Interviewer: A loop histidine stands out at this site on lysostaphin, from Bacilli, where it meets a pair of aspartates from a 63-residue minibinder.

The target sequence is: MMSVPQAVLEYEDDIEAEMESQNLDESFLPVLLAVASQESGGTVPDIFQSSESLGLPPNSIGTEDSIEQGVSYFKDLTDEVGVENASDENLNIVLQAYNFGEGFISYAQENGGYSQEVAEDFSDLMAEEIGWSSYGDSNYVSNVNQYIGGTAQGEVNGEIVGDMALPLSRDAFLNDLSCDIGCYYDASAGSPHPGYDWSVPIGTPVFSMVDGTVIELSEGSPDNPRGIPLSQALSMDLGNYIRIIPDNNKGVVLSYFHMTGADNGVMVDEGMKVEKGQTIGHSGNSGKSTGDHLHVEMLVGGNYHIDSAIKFYDDMVDGLD

The starting binder is: MKVKLIEEDENFKVFEVTLPDLDKPVIIAKLKNGELRPYLLQPDGDIDPIYAPEEVIEAVKKA

Predicted complex (target, then binder):
Amino acid sequence: MMSVPQAVLEYEDDIEAEMESQNLDESFLPVLLAVASQESGGTVPDIFQSSESLGLPPNSIGTEDSIEQGVSYFKDLTDEVGVENASDENLNIVLQAYNFGEGFISYAQENGGYSQEVAEDFSDLMAEEIGWSSYGDSNYVSNVNQYIGGTAQGEVNGEIVGDMALPLSRDAFLNDLSCDIGCYYDASAGSPHPGYDWSVPIGTPVFSMVDGTVIELSEGSPDNPRGIPLSQALSMDLGNYIRIIPDNNKGVVLSYFHMTGADNGVMVDEGMKVEKGQTIGHSGNSGKSTGDHLHVEMLVGGNYHIDSAIKFYDDMVDGLD
Amino acid sequence: MKVKLIEEDENFKVFEVTLPDLDKPVIIAKLKNGELRPYLLQPDGDIDPIYAPEEVIEAVKKA
Repeated sequence: MMSVPQAVLEYEDDIEAEMESQNLDESFLPVLLAVASQESGGTVPDIFQSSESLGLPPNSIGTEDSIEQGVSYFKDLTDEVGVENASDENLNIVLQAYNFGEGFISYAQENGGYSQEVAEDFSDLMAEEIGWSSYGDSNYVSNVNQYIGGTAQGEVNGEIVGDMALPLSRDAFLNDLSCDIGCYYDASAGSPHPGYDWSVPIGTPVFSMVDGTVIELSEGSPDNPRGIPLSQALSMDLGNYIRIIPDNNKGVVLSYFHMTGADNGVMVDEGMKVEKGQTIGHSGNSGKSTGDHLHVEMLVGGNYHIDSAIKFYDDMVDGLD
Repeated sequence: MKVKLIEEDENFKVFEVTLPDLDKPVIIAKLKNGELRPYLLQPDGDIDPIYAPEEVIEAVKKA
């Protein structure tokens, strides 16, 4: 959920239409709403603060021209960096360059990419070069991201295993597995268990197994009480869940189910980037479930692919000493 | 094969079907409209939708 001012949301359709006119990917709409929020809050006609990029005094243009130029300037920066959509890991270079100017792009690329430190160093360097007390806003990316939704404030505490991370502590991952792919499988019953279950207490920290993007979630469902009648559990929906697409495998969806209805059950928002090992929520007993556990499953091309899910799990196990 | 009504409320009749070759029974929810939804109940509380054999479905329809 975005925390964009209503004054900016009034222009959402106009911004979206301009993006379409300029062939800018639709995934950038939340980002541009956030940029407008940071630049003006929607309280002046030049809502993107586009006058200076046109060589004009600040606040010299009306809203229609501001949107046209703001989108054009943003698109030019995405093209220069090579960012095709809002899920790109280099989006933060584009965002900081919107504030600092395009000269930041090569600086960031030569210094290991975007970071707060890289932004601060560039700001200091530019301020010294031009004789100013400060240059630009080195907190710009953080400020913009606050409008898109809650910052992903989850600590990176998950154990890294190769290019993945464990979804739980090492002890829980190894010792609390209660059901794997094919758990209690019988051909007469149809299909195997489509994922992996760990019997863990409500409130157990859950970590993203991958660097990726949150594409879907649900929250607000309560945890079921111990001993819930089966008929009542069967009437529930999926409960609280998080779905993540890995950066390195866009054909895969990882889904984390039964997250707690208590505080911090789901600590991410739709569209948010996550790092492997980042805390994304806490386990529970929400939805169609009769006991406290985490269920993780994988889709490949929108379907269960048993061999791929087994390999994914086995690679994590094999990566541990 | 044994079919037992184990729970009932305003939404469902819930049947437990014991099969000779399965260590755990199949759970079948019978909705008010007659629709049957088979599940496996895992020991940890996970509830998995499954496809049930036609003879299981027919047995529950008769119950």

How do they fit together?

Designer: That histidine, H193, clusters with the target's H258, H293 and H295, all hydrogen-bonded to binder D46. Elsewhere, the binder's strands rest against a short target helix beginning at L230. Three-digit positions always belong to the target. Every structure and binding effect here is computed, not measured. Each mutant is compared with the template, the best design so far.

Interviewer: I need a binder at least as good as the template. Does E7→T, D9→Q and I47→Y clear that bar?

Designer: No, it is predicted to fall far short. In the template, E7 hydrogen-bonds to the backbone of L230 and S231, D9 bonds to S231, and I47 nestles against L234, K288 and S289. The mutant has no reliable placement, so its contacts are unknown.

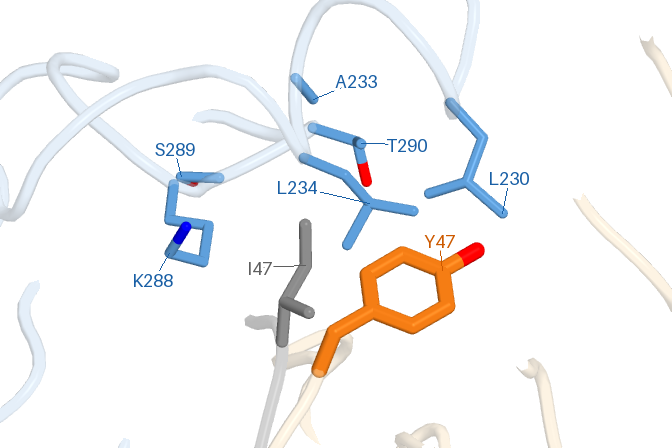
I47→Y is overlaid on the template's pose near target L234, K288 and S289, with the old side chain gray, the new orange and target residues blue. Only one of the repeated predictions is pictured each time, with dashes for its possible hydrogen bonds; some don't hold up in repeat predictions, and the text doesn't count them.

Interviewer: Do E7→V, G45→S and I47→M leave the target bound more firmly?

Designer: No, far less firmly in the prediction, with no convincing arrangement. Valine cannot supply E7's hydrogen bonds, and serine may crowd the spot where G45 pairs its backbone with T290. Neither effect is separable from replacing I47.

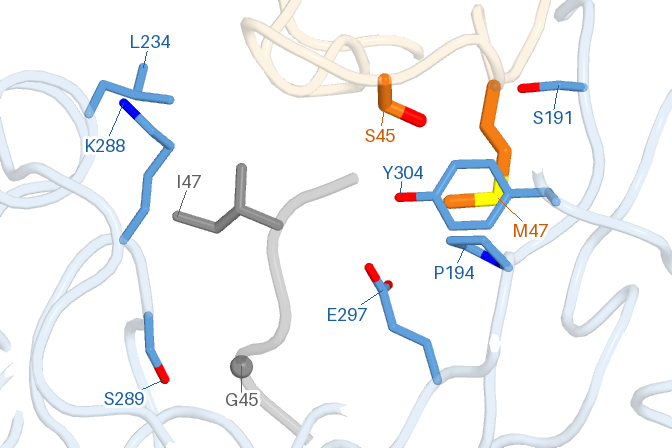
I47→M and G45→S are overlaid on the template's pose, with target L234, K288 and S289.

Interviewer: Classify F12→M: enhancing, neutral or detrimental?

Designer: Enhancing, as modelled. On the second strand, F12 touches L234 and S235. Methionine keeps both and adds S231, although binder I27 loses L230. A flexible chain may follow the helix surface better than a rigid ring. This becomes the template.

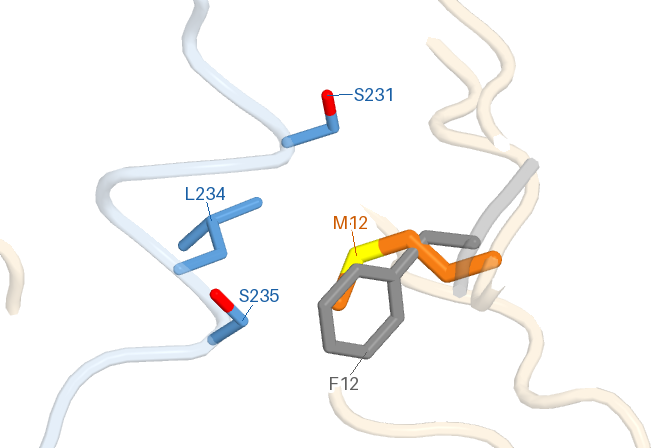
F12→M is shown with target S231, L234 and S235.

Interviewer: True or false: the Q42→L, D46→K, I47→W mutant binds less tightly.

Designer: True, far less tightly by prediction, and its position is unresolved. Q42 originally touches C179. Lysine puts a long, positive chain where D46 engages the histidines, and tryptophan may overfill I47's space.

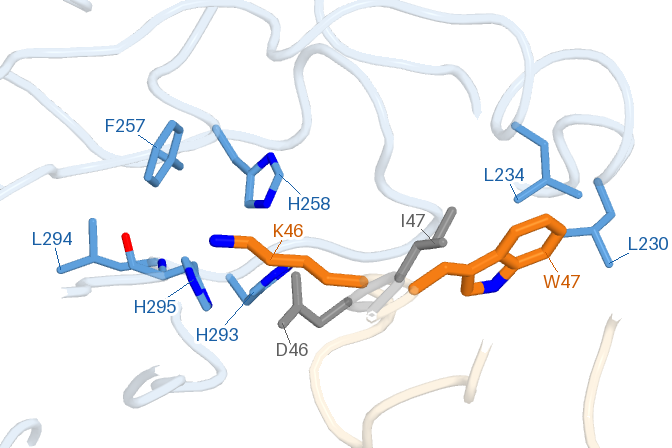
D46→K and I47→W are overlaid on the template's pose, with target L234, H258, H293 and H295.

Interviewer: What do K24→G, G45→P and D46→N do to affinity?

Designer: They sharply reduce predicted affinity, leaving no dependable complex. Glycine removes the side chain resting on Y184, proline lacks the backbone NH used in strand pairing, and asparagine removes the charge facing the histidines. Any could contribute.

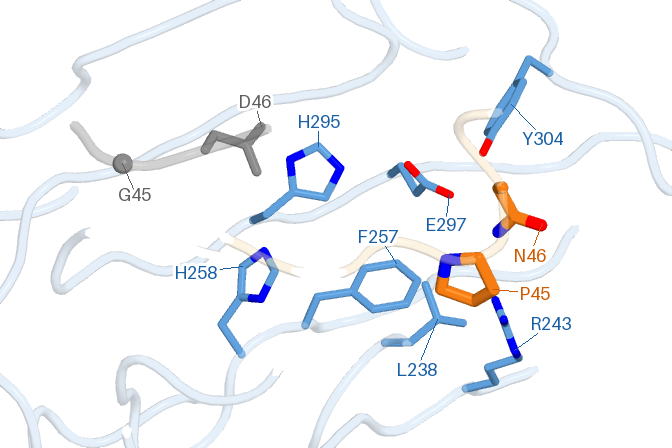
D46→N and G45→P are overlaid on the template's pose, with target H258 and H295.

Interviewer: Quick check on E7→M, M12→T and Q42→H: gain, loss or wash?

Designer: A large predicted loss, without a trustworthy docking. Methionine cannot reproduce E7's hydrogen bonds, and threonine has less reach than M12, so the hold on the helix may suffer. The histidine's effect near C179 is unknown.

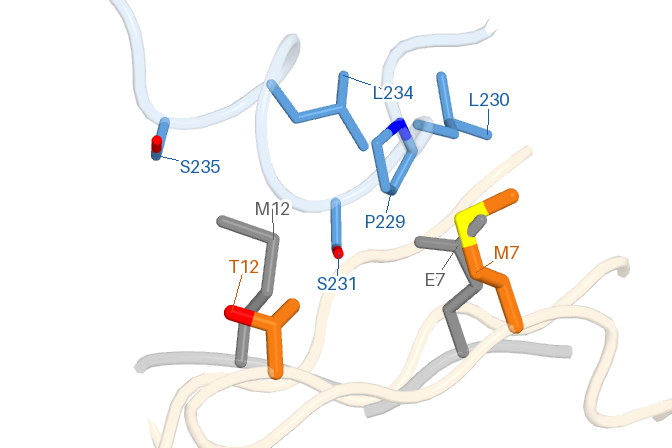
E7→M and M12→T appear with target L230, S231, L234 and S235.

Interviewer: Does L22→Y, K24→Q and Q42→Y at least match the template?

Designer: Yes, and it is predicted to surpass it. Q42 reaches only C179, whereas Y42 also lies against C183, Y184 and H193. In a binder loop, L22 merely grazes Y185, while Y22 meets D186, S188 and A189. Q24 keeps little of lysine's contact with Y184, and D44 loses H293. The rings' broader coverage plausibly explains the gain, though neither is isolated. All three edits carry forward.

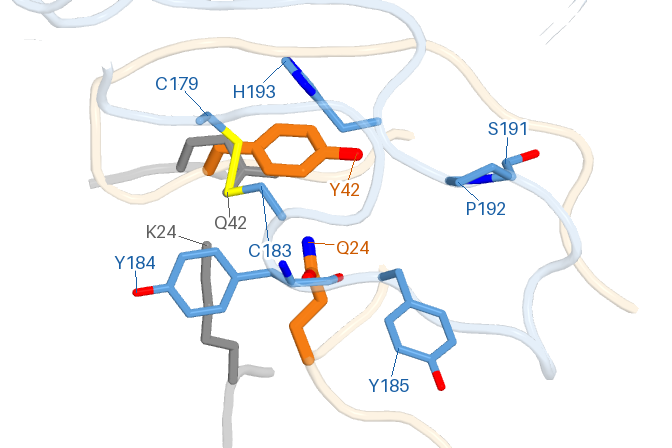
Q42→Y and K24→Q appear with target C179, C183, Y184 and H193.

Interviewer: Is the target held more firmly with D44→R, G45→Y and I47→Y?

Designer: No, much less firmly, as computed. D44 bonds to S178 near the negative D197, so arginine might seem attractive. But bulky replacements may disrupt the adjoining strand's fit against S289 and T290. No credible bound structure emerges to confirm that.

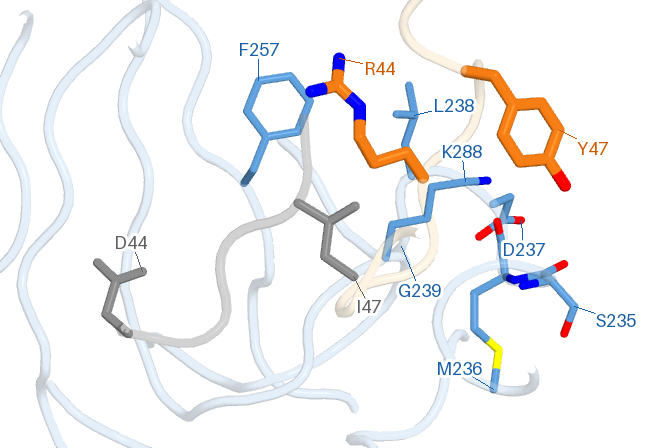
D44→R and I47→Y are overlaid on the template's pose, with target S235, D237 and K288.

Interviewer: How would you classify E7→F, Y39→E and I47→H?

Designer: Strongly detrimental in the prediction, with the binding geometry uncertain. Y39 and I47 both lean on L234 and K288, and more polar replacements may suit that leucine poorly. Phenylalanine also lacks E7's hydrogen-bonding group.

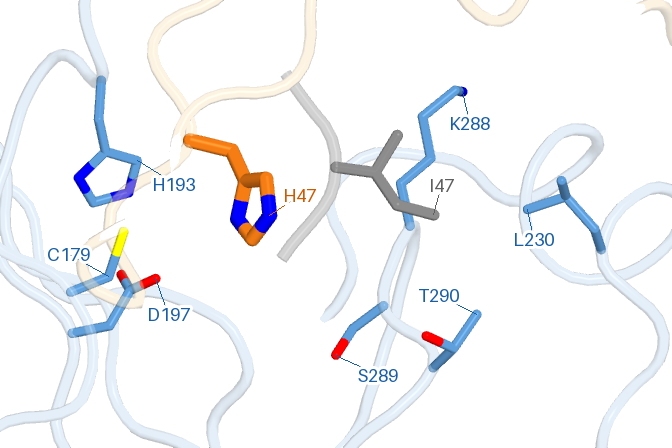
I47→H is overlaid on the template's pose, with target K288, S289 and T290.

Interviewer: True or false: E7→Q, Q24→L and Y39→L weaken binding.

Designer: True, predicted binding is far weaker. Q7 keeps glutamate's contacts and L24 settles onto Y184, but L39 loses K288 and binder V14 loses L234. These modest changes hardly explain so large a drop. The missing charge or missing ring may matter.

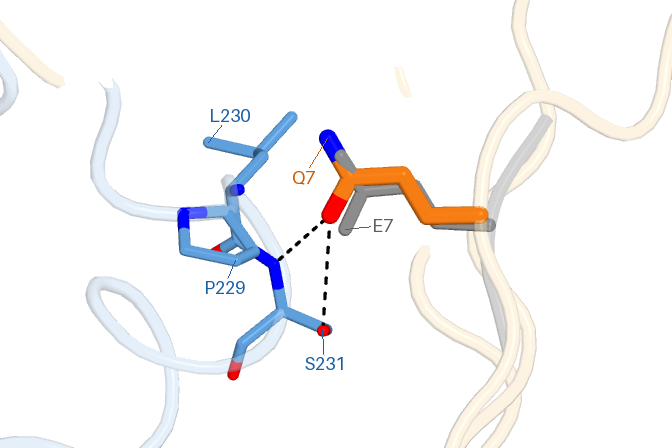
E7→Q is shown with target P229, L230 and S231.

Interviewer: What happens to affinity with E7→D, Q24→L and D48→I?

Designer: Predicted affinity rises. D7 gives up glutamate's packing but keeps its hydrogen bonds at the helix's start, where exposed backbone NH groups generally welcome negative charge. L24 sits against Y184, which glutamine only brushes. D48 touches just P194 in the template, while I48 adds H193 and Y304, suggesting this patch suits a nonpolar chain. Y22 gains a hydrogen bond to S188 and Y42 to H193's backbone, while D9 trades its S231 bond for packing. The edits share the credit and enter the template.

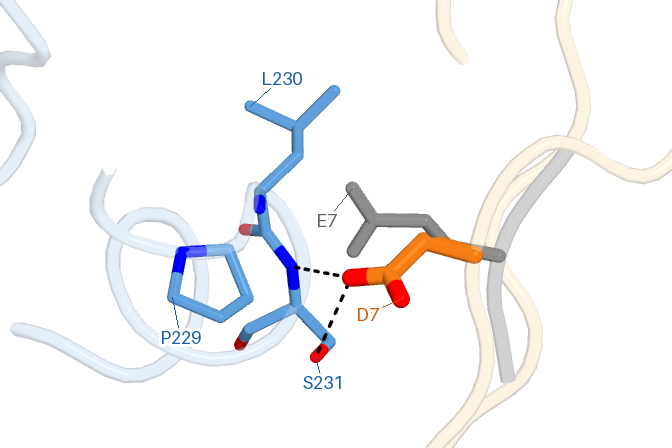
E7→D is shown with target P229, L230 and S231.

Interviewer: K32→P, L41→E and Y51→V: gain, loss or wash?

Designer: A predicted wash, so the template stays. Position 32 makes no lasting contact, and position 51 only skims the loop around A189 either way. E41 exchanges leucine's contact with L230 for a hydrogen bond to T290, perhaps an even trade.

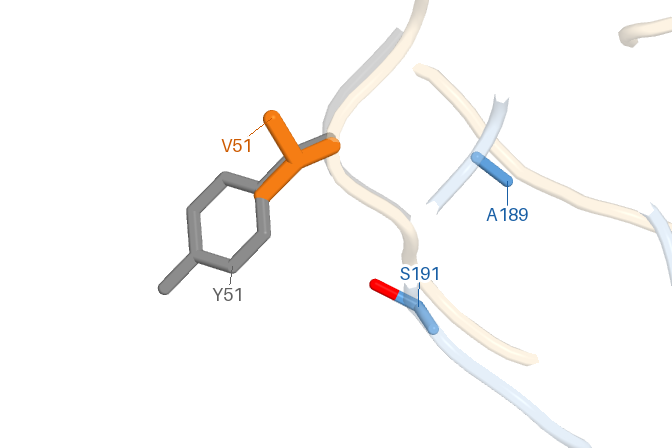
Y51→V appears with target A189 and S191.

Interviewer: Is the D23→K, D44→S, Y51→V mutant at least as good as the template?

Designer: Yes, it roughly matches it in the prediction, but is not kept. K23 touches Y184 as aspartate does, and V51 remains marginal. S44 replaces a like-charge encounter with D197 by a hydrogen bond and also bonds to H293. Losing the S178 bond, and Y42's bond to H193, may offset that.

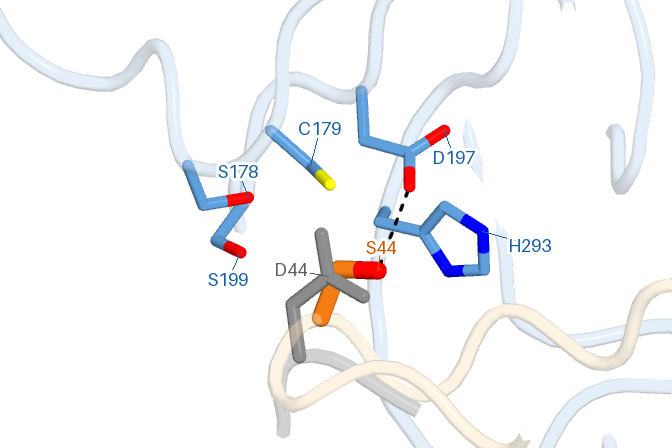
D44→S appears with target S178, D197 and H293.

Interviewer: Do D7→Y, D9→I and L24→V give a firmer hold?

Designer: No, the expected hold is far weaker. Y7 lies against P229, L230 and S231 without aspartate's hydrogen bonds, a plausible cause. I9 scarcely reaches S231, while V24 retains Y184. Binder M12, V14 and I48 also lose contacts.

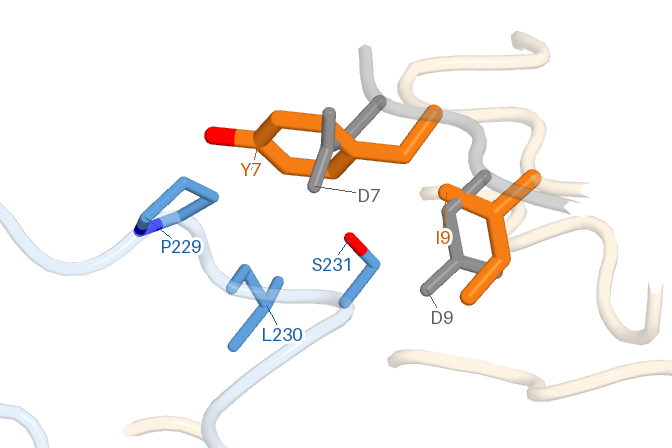
D7→Y and D9→I appear with target P229, L230 and S231.

Interviewer: Which design comes out best?

Designer: The one carrying E7→D, F12→M, L22→Y, K24→L, Q42→Y and D48→I, predicted to bind far better than the start, with a confidently modelled interface.

Its sequence is: MKVKLIDEDENMKVFEVTLPDYDLPVIIAKLKNGELRPYLLYPDGDIIPIYAPEEVIEAVKKA

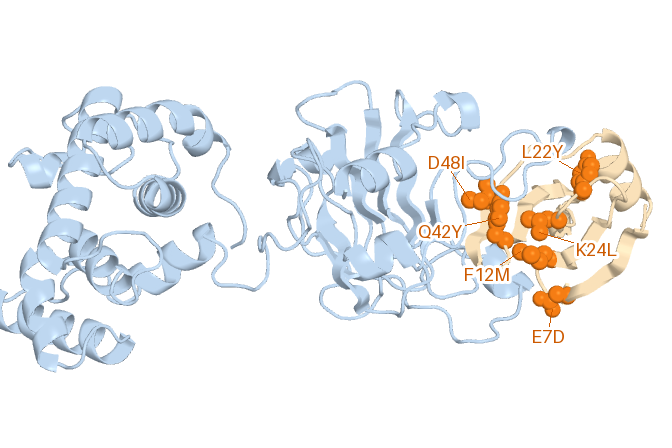
The whole complex shows the target in pale blue, the binder in pale orange and side chains differing from the start as orange spheres.

Interviewer: What does this target want from a binder?

Designer: The predictions favor a compact central strand: G45 pairing with T290, acidic D46 among the histidines, and aliphatic I47 against L234. At the helix, they favor an acid at position 7, flexible M12, and retained packing from V14 and Y39. Along the target's loops, they favor tyrosines at 22 and 42, with nonpolar L24 and I48. Positions 23, 32, 41, 44 and 51 appear more tolerant.

They argue against removing the acids at 7 and 46, enlarging G45, or putting rings at 47. Only F12→M is assessed alone, so the other preferences are inferences from combined edits.